# Mutating a minibinder against a Pleistophoridae methyltransferase small domain-containing protein

The target is a methyltransferase small domain-containing protein from Pleistophoridae.

Target sequence: MALFYLPSEDTYTLLDTMRGEELKDKVIVEIGTGSATIINTFLRFNHCLATDINPHALRNAKCDAIQSNLLSNLRQTEIDVIIFNPPYLNEQVAQCEQKKPCEKCLEICSYAGGKDGSEVIWQFLKAVRTKEFYLLVIRLNKINVEHIPGYDVRVIRQRAILGETIYILHGVRKN

Starting binder sequence: MKRLKIEIKRYLLEVGPLVLVLLRDENGDVVDTLLWRRARPRGMTDEEIRREARREFEEEEEER

This is the structural model for those sequences.
């Protein structure tokens, strides 16, 4: 398993892709902001909101930040763009049922995507309603963009790394 | 029935006003986040915003 090659490469791949989109005058939400590297780059021309299930990550954002599990604390009606680098590894999702996860569960949530690494990804895809989203997945996740309902989805960046491939998906909501 | 604290943040964007409303429980945790843009928040007082945000939160809770 080439796990230690992915964390910095996924962030850089997403960052390079997002810079090429030249977003302006948008309301942008990043889910799972982590280091906030991505969302902090859009502050000049956009209104940004960062979310993370880990409250310690919120301190990295230079914009408004809220603790949230995916979209649970956030109404989407006025959001233009969601950016999401999900937990995508083939590991069992956290089993904490508490409202505030413990430190061990927060660690698991940072990487564990469930079966095929795709359970959290599909939770997001079922819930998202914004005009656009940008979503990172890997080959392991076996995401077929033609099976994503409600959106025209394209792969706008592909980057091969040791033992895996990173894909950046761009979804634009159908009518 | 939970006691909510309602935090209002106002912004003026090129395309008009934006209001971010954070609804917090008694522990300070955000339980809902509302974004209102353009015509909707125009001219609303803080009291009007709090009343509408509480109403929307209560409606969502009842629909669960």
């Amino acid at each position: 398993m080439a796990l230690f090659y992915l964390p910095s490469e996924d962030t850089y791949t997403l960052l390079d892709t997002m810079r090429g989109e030249e977003l302006k005058d948008k309301v942008i939400v990043e889910i799972g902001t982590g280091s906030a590297t991505i969302i902090n780059t859009f502050l000049r021309f956009n209104h940004c909101l960062a979310t993370d299930i880990n409250p310690h990550a919120l301190r990295n954002a230079k914009c408004d930040a809220i603790q949230s599990n995916l979209l649970s604390n956030l109404r989407q009606t006025e959001i233009d763009v969601i950016i999401f680098n999900p937990p995508y590894l083939n590991e069992q999702v956290a089993q904490c049922e508490q409202k505030k996860p413990c430190e061990k569960c927060l660690e698991i949530c940072s990487y564990a995507g469930g079966k095929d690494g795709s359970e959290v990804i599909w939770q997001f895809l079922k819930a998202v309603r914004t005009k656009e989203f940008y979503l990172l997945v890997i080959r392991l996740n076996k995401i077929n963009v033609e099976h994503i309902p409600g959106y025209d989805v394209r792969v706008i960046r592909q980057r091969a790394i040791l033992g895996e491939t990173i894909y950046i998906l761009h979804g634009v909501r159908k009518n | 029935m939970k006691r909510l604290k309602i935090e209002i943040k106002r912004y003026l964007l090129e395309v008009g006003p934006l209001v971010l409303v954070l609804l917090r429980d008694e522990n300070g945790d955000v339980v809902d986040t509302l974004l209102w843009r353009r015509a909707r928040p125009r001219g609303m007082t803080d009291e009007e915003i709090r009343r509408e945000a509480r109403r929307e939160f209560e409606e969502e809770e009842e629909e669960r």

All structures and outcomes here were computed rather than measured, so they are plausible predictions that remain untested.

## Step 1: Phe57→Asp

Phe57, in the binder's helix, only grazed the target's Arg75. With aspartate in its place, the design ranked far lower than the starting sequence, which remained the baseline. The variant could not be placed on the target with confidence. So faint a contact hardly explains the loss; more likely, the ring helped hold the binder's own fold together, a job a small charged group does poorly.

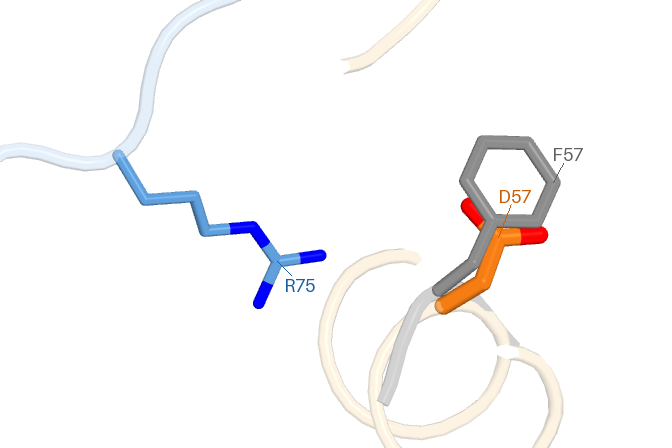
Phe57→Asp near Arg75, with the variant laid onto the earlier pose, the old side chain in gray, the new one in orange and the target's residue in blue. In every panel, a dashed line is a polar contact in that particular model; the discussion ignores those that don't recur across predictions.

## Step 2: Asp29→Gln

From a binder loop, Asp29 lay against the target's Lys100 and formed a salt bridge with it. The glutamine variant was inferior by the score and was dropped. Gln29 merely brushed the target's Gln67, so removing the negative charge apparently cost an ion pair and brought little in return.

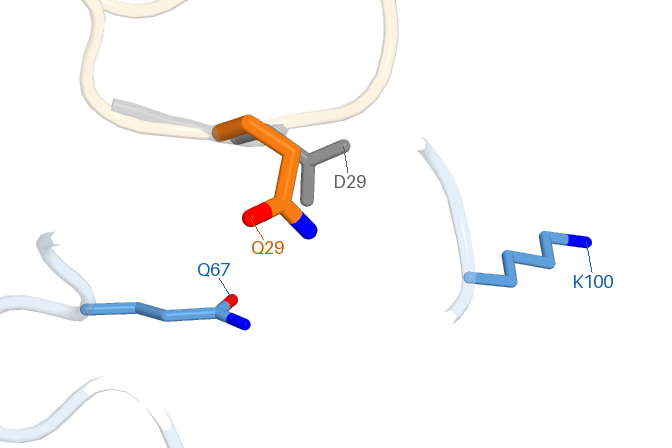
Asp29→Gln with the target's Gln67 and Lys100.

## Step 3: Val15→Ser

Val15, in the loop after the binder's first strand, had no lasting contact with the target. Serine ranked higher, and this design became the baseline. Ser15 hydrogen-bonded to the target's Asp25 through both its backbone and its side chain. A small hydroxyl-bearing residue probably suited this spot because it could donate to a carboxylate, which valine's side chain cannot do.

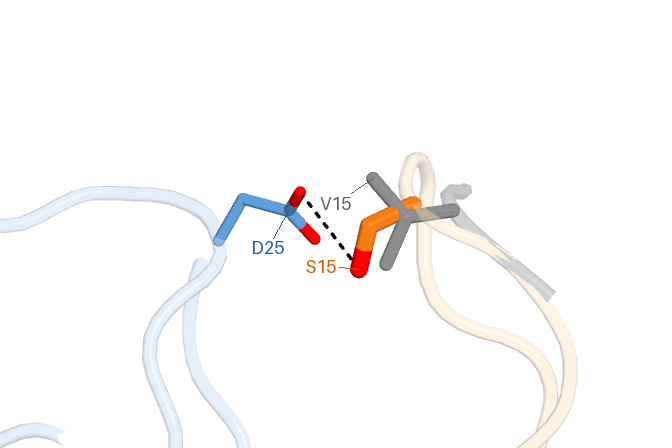
Val15→Ser beside the target's Asp25.

## Step 4: Leu35→Ile

On the binder's third strand, Leu35 rested against the target's Glu78 and Ile79. The mutation proved superior by the score and joined Ser15 in the baseline. Ile35 kept only the contact with Glu78, so the contacts do not explain the gain. One possibility is that isoleucine, which branches close to the backbone and favors strands, steadied this segment while keeping it hydrophobic.

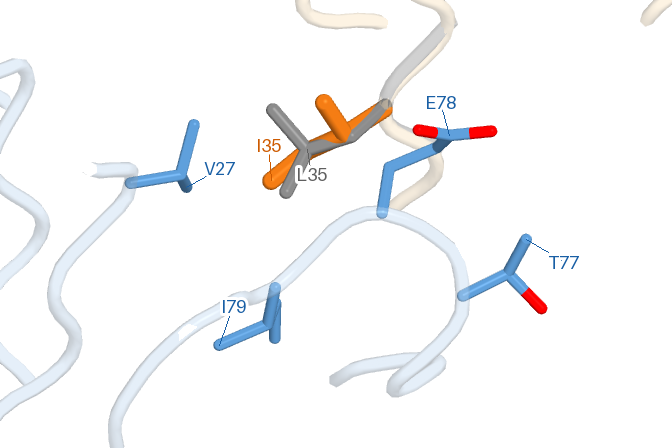
Leu35→Ile among the target's Val27, Thr77, Glu78 and Ile79.

## Step 5: Lys9→Trp

Lys9 reached from the binder's first strand to form a salt bridge with the target's Asp64. Tryptophan ranked far lower and was not kept. Despite its size, Trp9 found no stable contact on the target. The likely lesson is that a bulky neutral ring could not substitute for a flexible positive side chain opposite this acid.

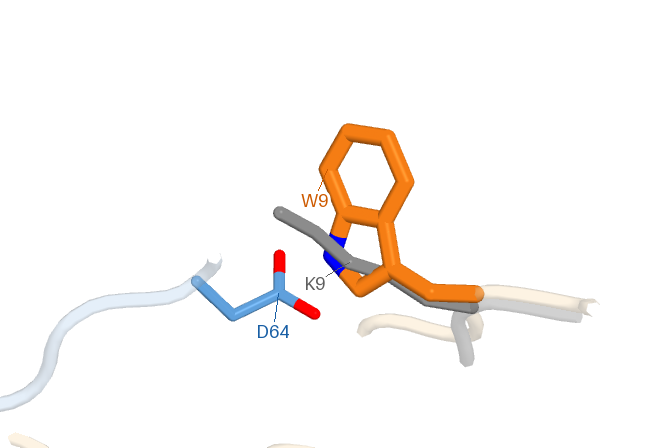
Lys9→Trp and the target's Asp64.

## Step 6: Tyr11→Phe

Also on the first strand, the binder's Tyr11 leaned on the target's His47 and hydrogen-bonded to its Asp64. Removing the hydroxyl left the ranking about the same, and the baseline kept tyrosine. Phe11 still met His47 but had no bond to Asp64. That bond seemed to add little, as is common when a polar group can interact with water instead.

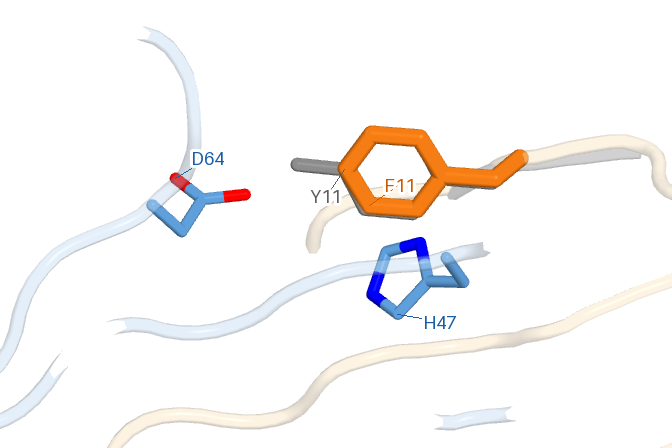
Tyr11→Phe with the target's His47 and Asp64.

## Step 7: Asp32→Lys

Asp32, on the binder's third strand, packed against the target's Arg75 and paired with its charge. The charge reversal was far inferior by the score and was discarded.

Lys32 lay against the target's Asn73 instead. The binder's Thr33 lost its side-chain hydrogen bond to the Asn73 backbone, and its Glu56 lost a backbone hydrogen bond to Arg75. A new salt bridge from the binder's Glu60 to Arg75 did not make up the difference. Placing a positive charge next to the arginine probably unsettled the surrounding network.

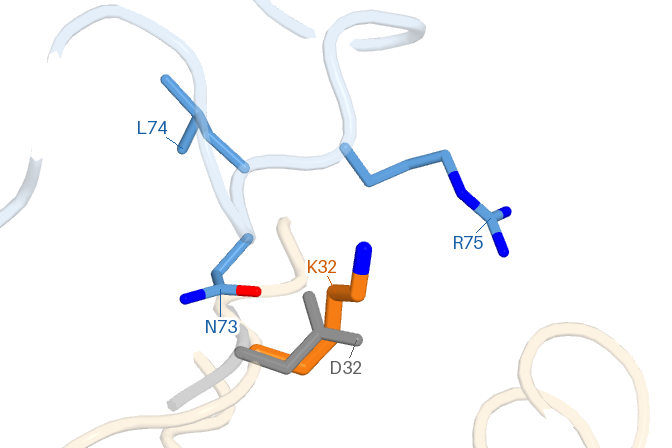
Asp32→Lys near the target's Asn73, Leu74 and Arg75.

## Step 8: Leu13→Met

Leu13, on the binder's first strand, touched the target only at His47. With methionine the design ranked higher, making a new baseline of Met13, Ser15 and Ile35. Met13 kept His47 and also reached the target's Asp25, Lys26 and Val27. Its longer, unbranched side chain presumably settled along a surface that leucine could not cover.

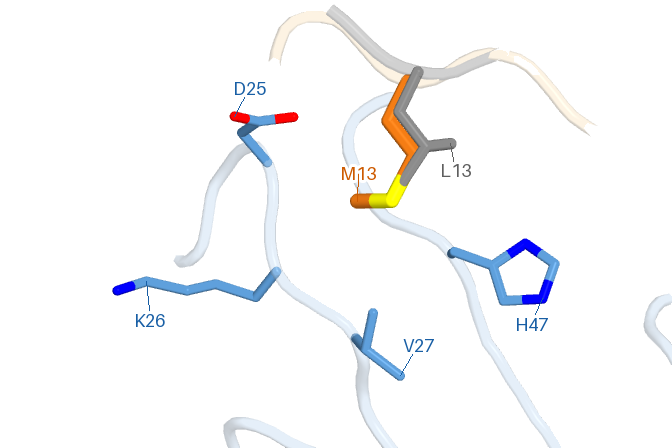
Leu13→Met with the target's Asp25, Lys26, Val27 and His47.

## Step 9: Tyr11→Phe with Met13 in place

The binder's Tyr11, still against the target's His47 and hydrogen-bonded to Asp64, was again replaced by phenylalanine. The score barely distinguished the two designs, so tyrosine stayed. As before, the ring kept His47 and the hydrogen bond disappeared, while this time the binder's Lys9 also packed against Asp64. The hydroxyl thus appeared dispensable in both backgrounds.

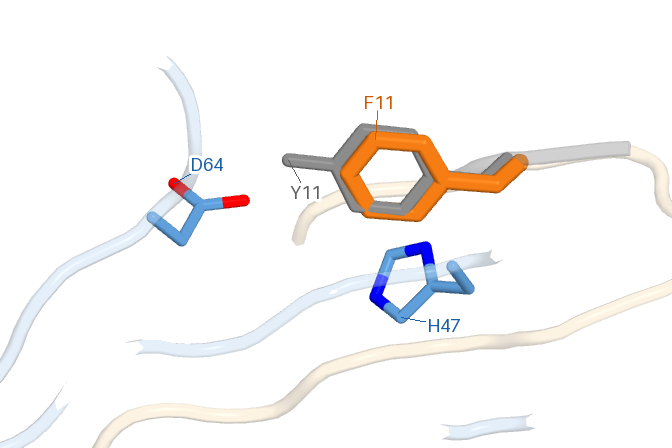
Tyr11→Phe in the Met13 design, with the target's His47 and Asp64.

## Step 10: Thr33→His

Thr33 joined the binder's third strand to the target through backbone-to-backbone hydrogen bonds with Asn73 and Arg75. Its side chain also bonded to the Asn73 backbone, and it touched Leu74. Histidine ranked roughly level with the baseline and was not adopted.

His33 contacted the target's Ile66, Leu74 and Arg75 and hydrogen-bonded to Arg75, but no longer to Asn73. Elsewhere in the binder, Lys9 gained packing on Asp64, while Asp32 lost its packing on Arg75 and Glu56 lost both its hydrogen bond and salt bridge to that residue. Gains and losses may have canceled.

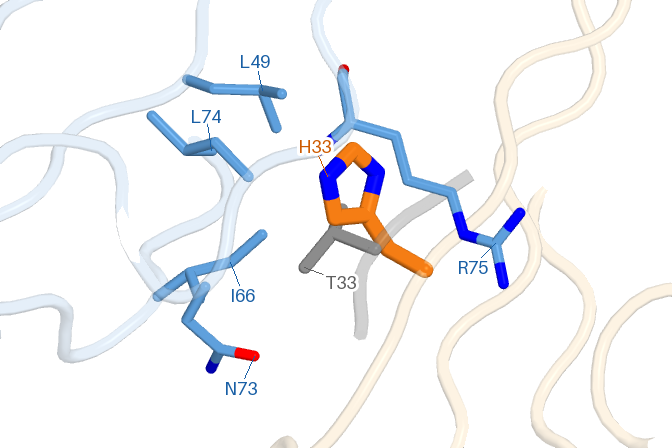
Thr33→His among the target's Leu49, Ile66, Asn73, Leu74 and Arg75.

## Step 11: Thr33→Ile

The same binder threonine, bonded to the target's Asn73 and Arg75 and touching Leu74, was next changed to isoleucine. The result was neither clearly superior nor inferior, and the baseline stood.

Ile33 preserved both backbone pairings and packed against the target's Ile66, Asn73 and Leu74. The binder's Leu22 and Ile35 gained contacts with Ile66 and Ile79, respectively, while its Asp32 and Leu34 stopped packing on Arg75. Extra hydrophobic contact plausibly offset those losses and the missing hydroxyl.

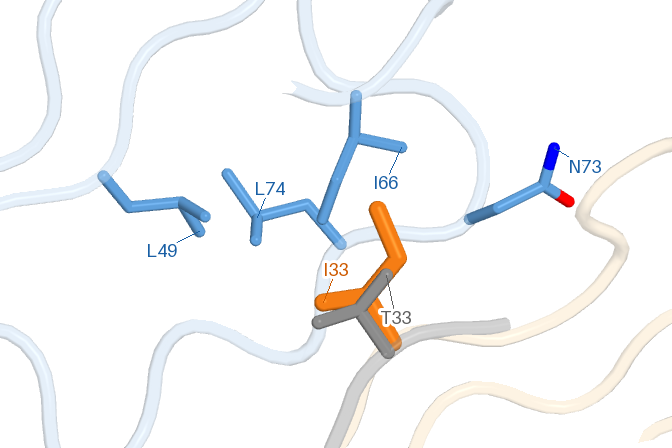
Thr33→Ile with the target's Leu49, Ile66, Asn73 and Leu74.

## Step 12: Phe57→Tyr

Phe57 in the binder's helix, which scarcely met the target's Arg75, was given a hydroxyl. The ranking hardly moved, and phenylalanine was retained. Tyr57 made the same faint contact. Together with the aspartate result, this suggested that the position needed a large ring, probably for the binder's own structure.

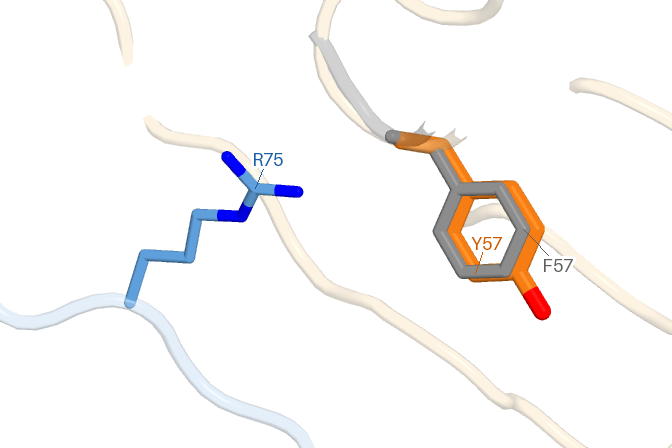
Phe57→Tyr near the target's Arg75.

## Step 13: Ser15→Lys

The binder's Ser15 held the target's Asp25 through backbone and side-chain hydrogen bonds. Lysine ranked lower, so serine stayed. Lys15 only skimmed Asp25, losing those bonds without forming a salt bridge. Opposite charge was apparently not enough, perhaps because lysine carries its amine too far from the backbone for so close a partner.

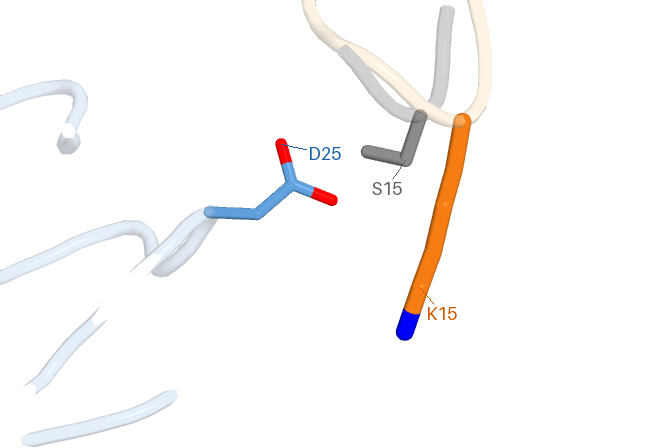
Ser15→Lys beside the target's Asp25.

## Step 14: Ile35→Asn

Ile35 sat on the binder's third strand against the target's Glu78. By the score, asparagine was inferior, and it was set aside.

Asn35 made only glancing contacts with the target's His47, Leu49, Thr77, Glu78 and Ile79. The binder's Glu56 lost its salt bridge with Arg75, and its Glu60 lost contact with the same residue. Its Leu20 did gain contact with Leu49, and its Phe57 a backbone hydrogen bond to Arg75. A polar side chain with little preference for strands probably fitted this partly hydrophobic spot less well than leucine or isoleucine.

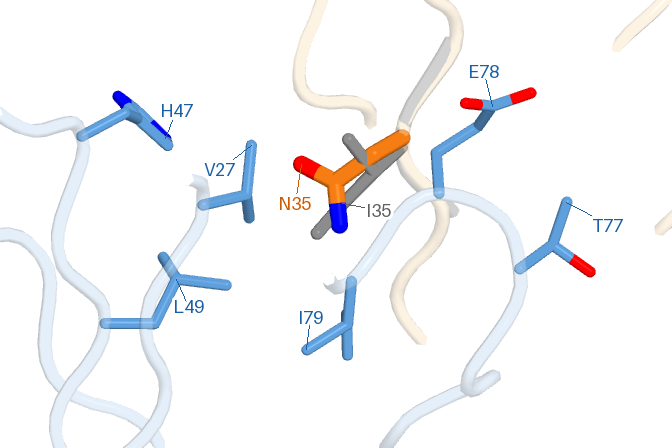
Ile35→Asn among the target's Val27, His47, Leu49, Thr77, Glu78 and Ile79.

## Step 15: Arg37→Leu

Arg37, farther along the binder's third strand, packed against the target's Val27 and Glu78, hydrogen-bonded to the Glu78 backbone and formed a salt bridge with Asp80. The leucine design ranked far below the baseline and went no further. Leu37 kept both packing contacts but neither polar one, which pointed to arginine's charged tip as the important part.

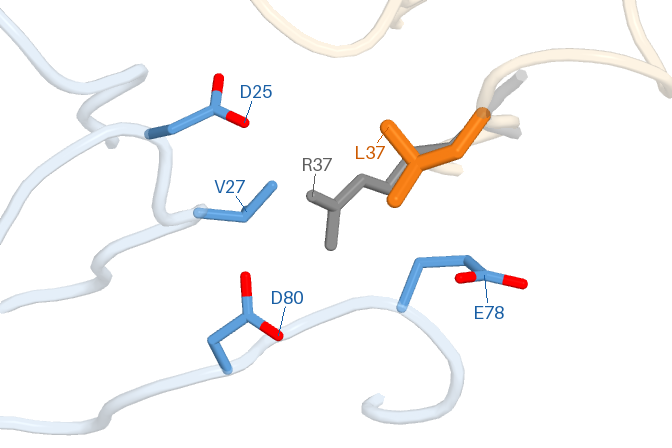
Arg37→Leu with the target's Asp25, Val27, Glu78 and Asp80.

## Step 16: Leu20→Lys

From the binder's second strand, Leu20 lay against the target's Asp64. Changing it to lysine gave a lower-ranking design, and leucine remained.

Lys20 kept that contact and added a salt bridge to Asp64 and a hydrogen bond to the target's His47, while the binder's Lys9 gained packing on Asp64. These contacts do not account for the decline. Possibly, stripping water from a partly buried charge cost more than the new bonds returned, especially with Lys9 already pairing with the same acid.

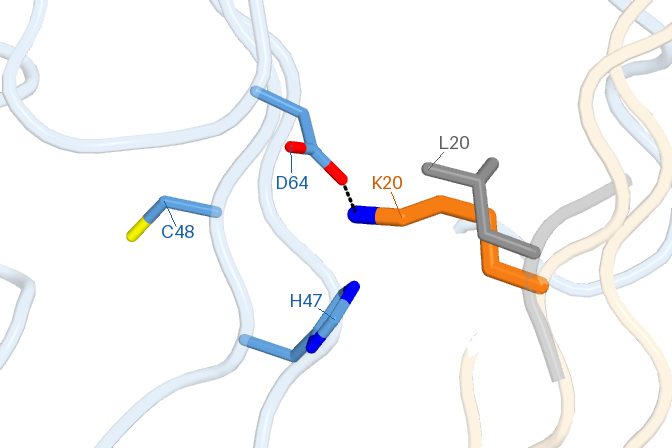
Leu20→Lys near the target's His47, Cys48 and Asp64.

## Step 17: Tyr11→His

The binder's Tyr11, with its ring on the target's His47 and its hydroxyl bonded to Asp64, was exchanged for histidine. The two designs ranked about equally, leaving the baseline unchanged.

His11 still touched His47 but did not bond to Asp64. The binder's Lys9 gained packing on Asp64, while its Glu56 salt bridge and Glu60 contact with the target's Arg75 disappeared. Every ring tried here kept the His47 contact, which may be all the position required.

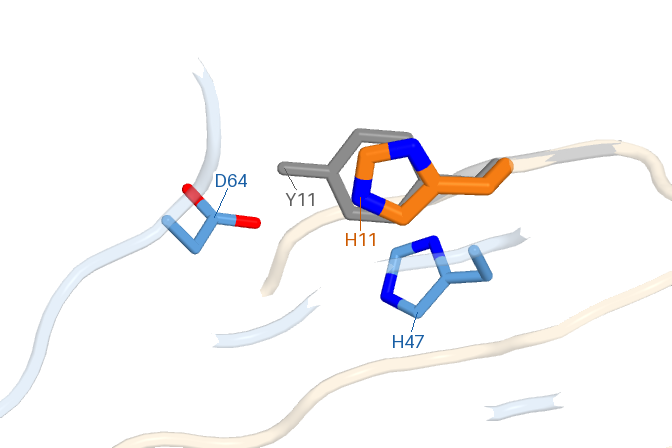
Tyr11→His with the target's His47 and Asp64.

## Step 18: Ser15→Pro

Ser15, the binder loop residue hydrogen-bonded to the target's Asp25, was replaced by proline. This variant was far inferior by the score and was not carried forward.

Pro15 touched the target's Asp25 and His47, but proline has neither a backbone NH nor a hydroxyl to donate. The binder's Met13 also lost its contacts with Asp25, Lys26 and Val27, although its Ile35 gained one with Ile79. The rigid ring probably reshaped the loop and pulled the nearby methionine out of place.

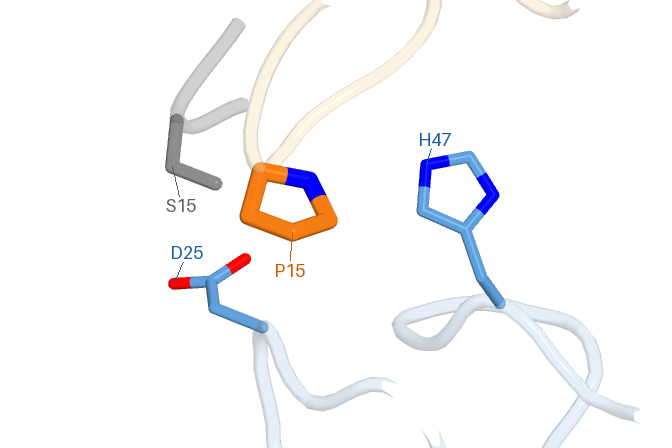
Ser15→Pro near the target's Asp25 and His47.

## The final design

The best design was the baseline reached in step 8, carrying Leu13→Met + Val15→Ser + Leu35→Ile. It ranked far higher than the starting binder, and its interface was predicted with confidence.

Final binder sequence: MKRLKIEIKRYLMESGPLVLVLLRDENGDVVDTLIWRRARPRGMTDEEIRREARREFEEEEEER

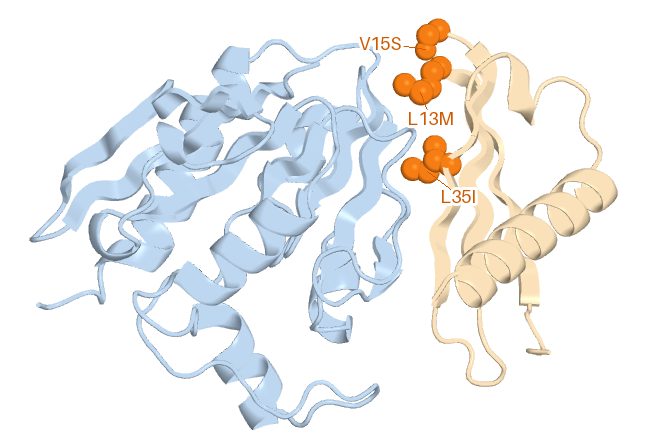
The whole final complex, with the target in pale blue, the binder in pale orange and the side chains that differ from the start as orange spheres.

## What this target wants from a binder

The predictions favor specific charge pairs: the binder's Lys9 with the target's Asp64, Asp32 with Arg75, and Arg37 with Asp80. Replacing any of these binder residues was very costly. An acid at binder position 29 was also preferred to glutamine, although its salt bridge to the target's Lys100 was not among the final contacts.

Around the target's Asp25, Lys26, Val27 and His47, the predictions favor a long, flexible methionine at binder position 13 and a small hydrogen-bond donor, serine, at 15. Binder positions 20 and 35 appear to suit aliphatic side chains, leucine and isoleucine respectively. There is more freedom at 11, where tyrosine, phenylalanine and histidine ranked alike, and at 33, where threonine, histidine and isoleucine all kept backbone hydrogen bonding to the target's Arg75. Either phenylalanine or tyrosine serves at 57.

The predictions argue against a positive charge at binder position 32, lysine at 20, asparagine at 35, aspartate at 57, and lysine or especially proline at 15. They also caution against judging by contacts alone, since Lys20 added bonds and ranked lower, while Ile35 gave up a contact and ranked higher.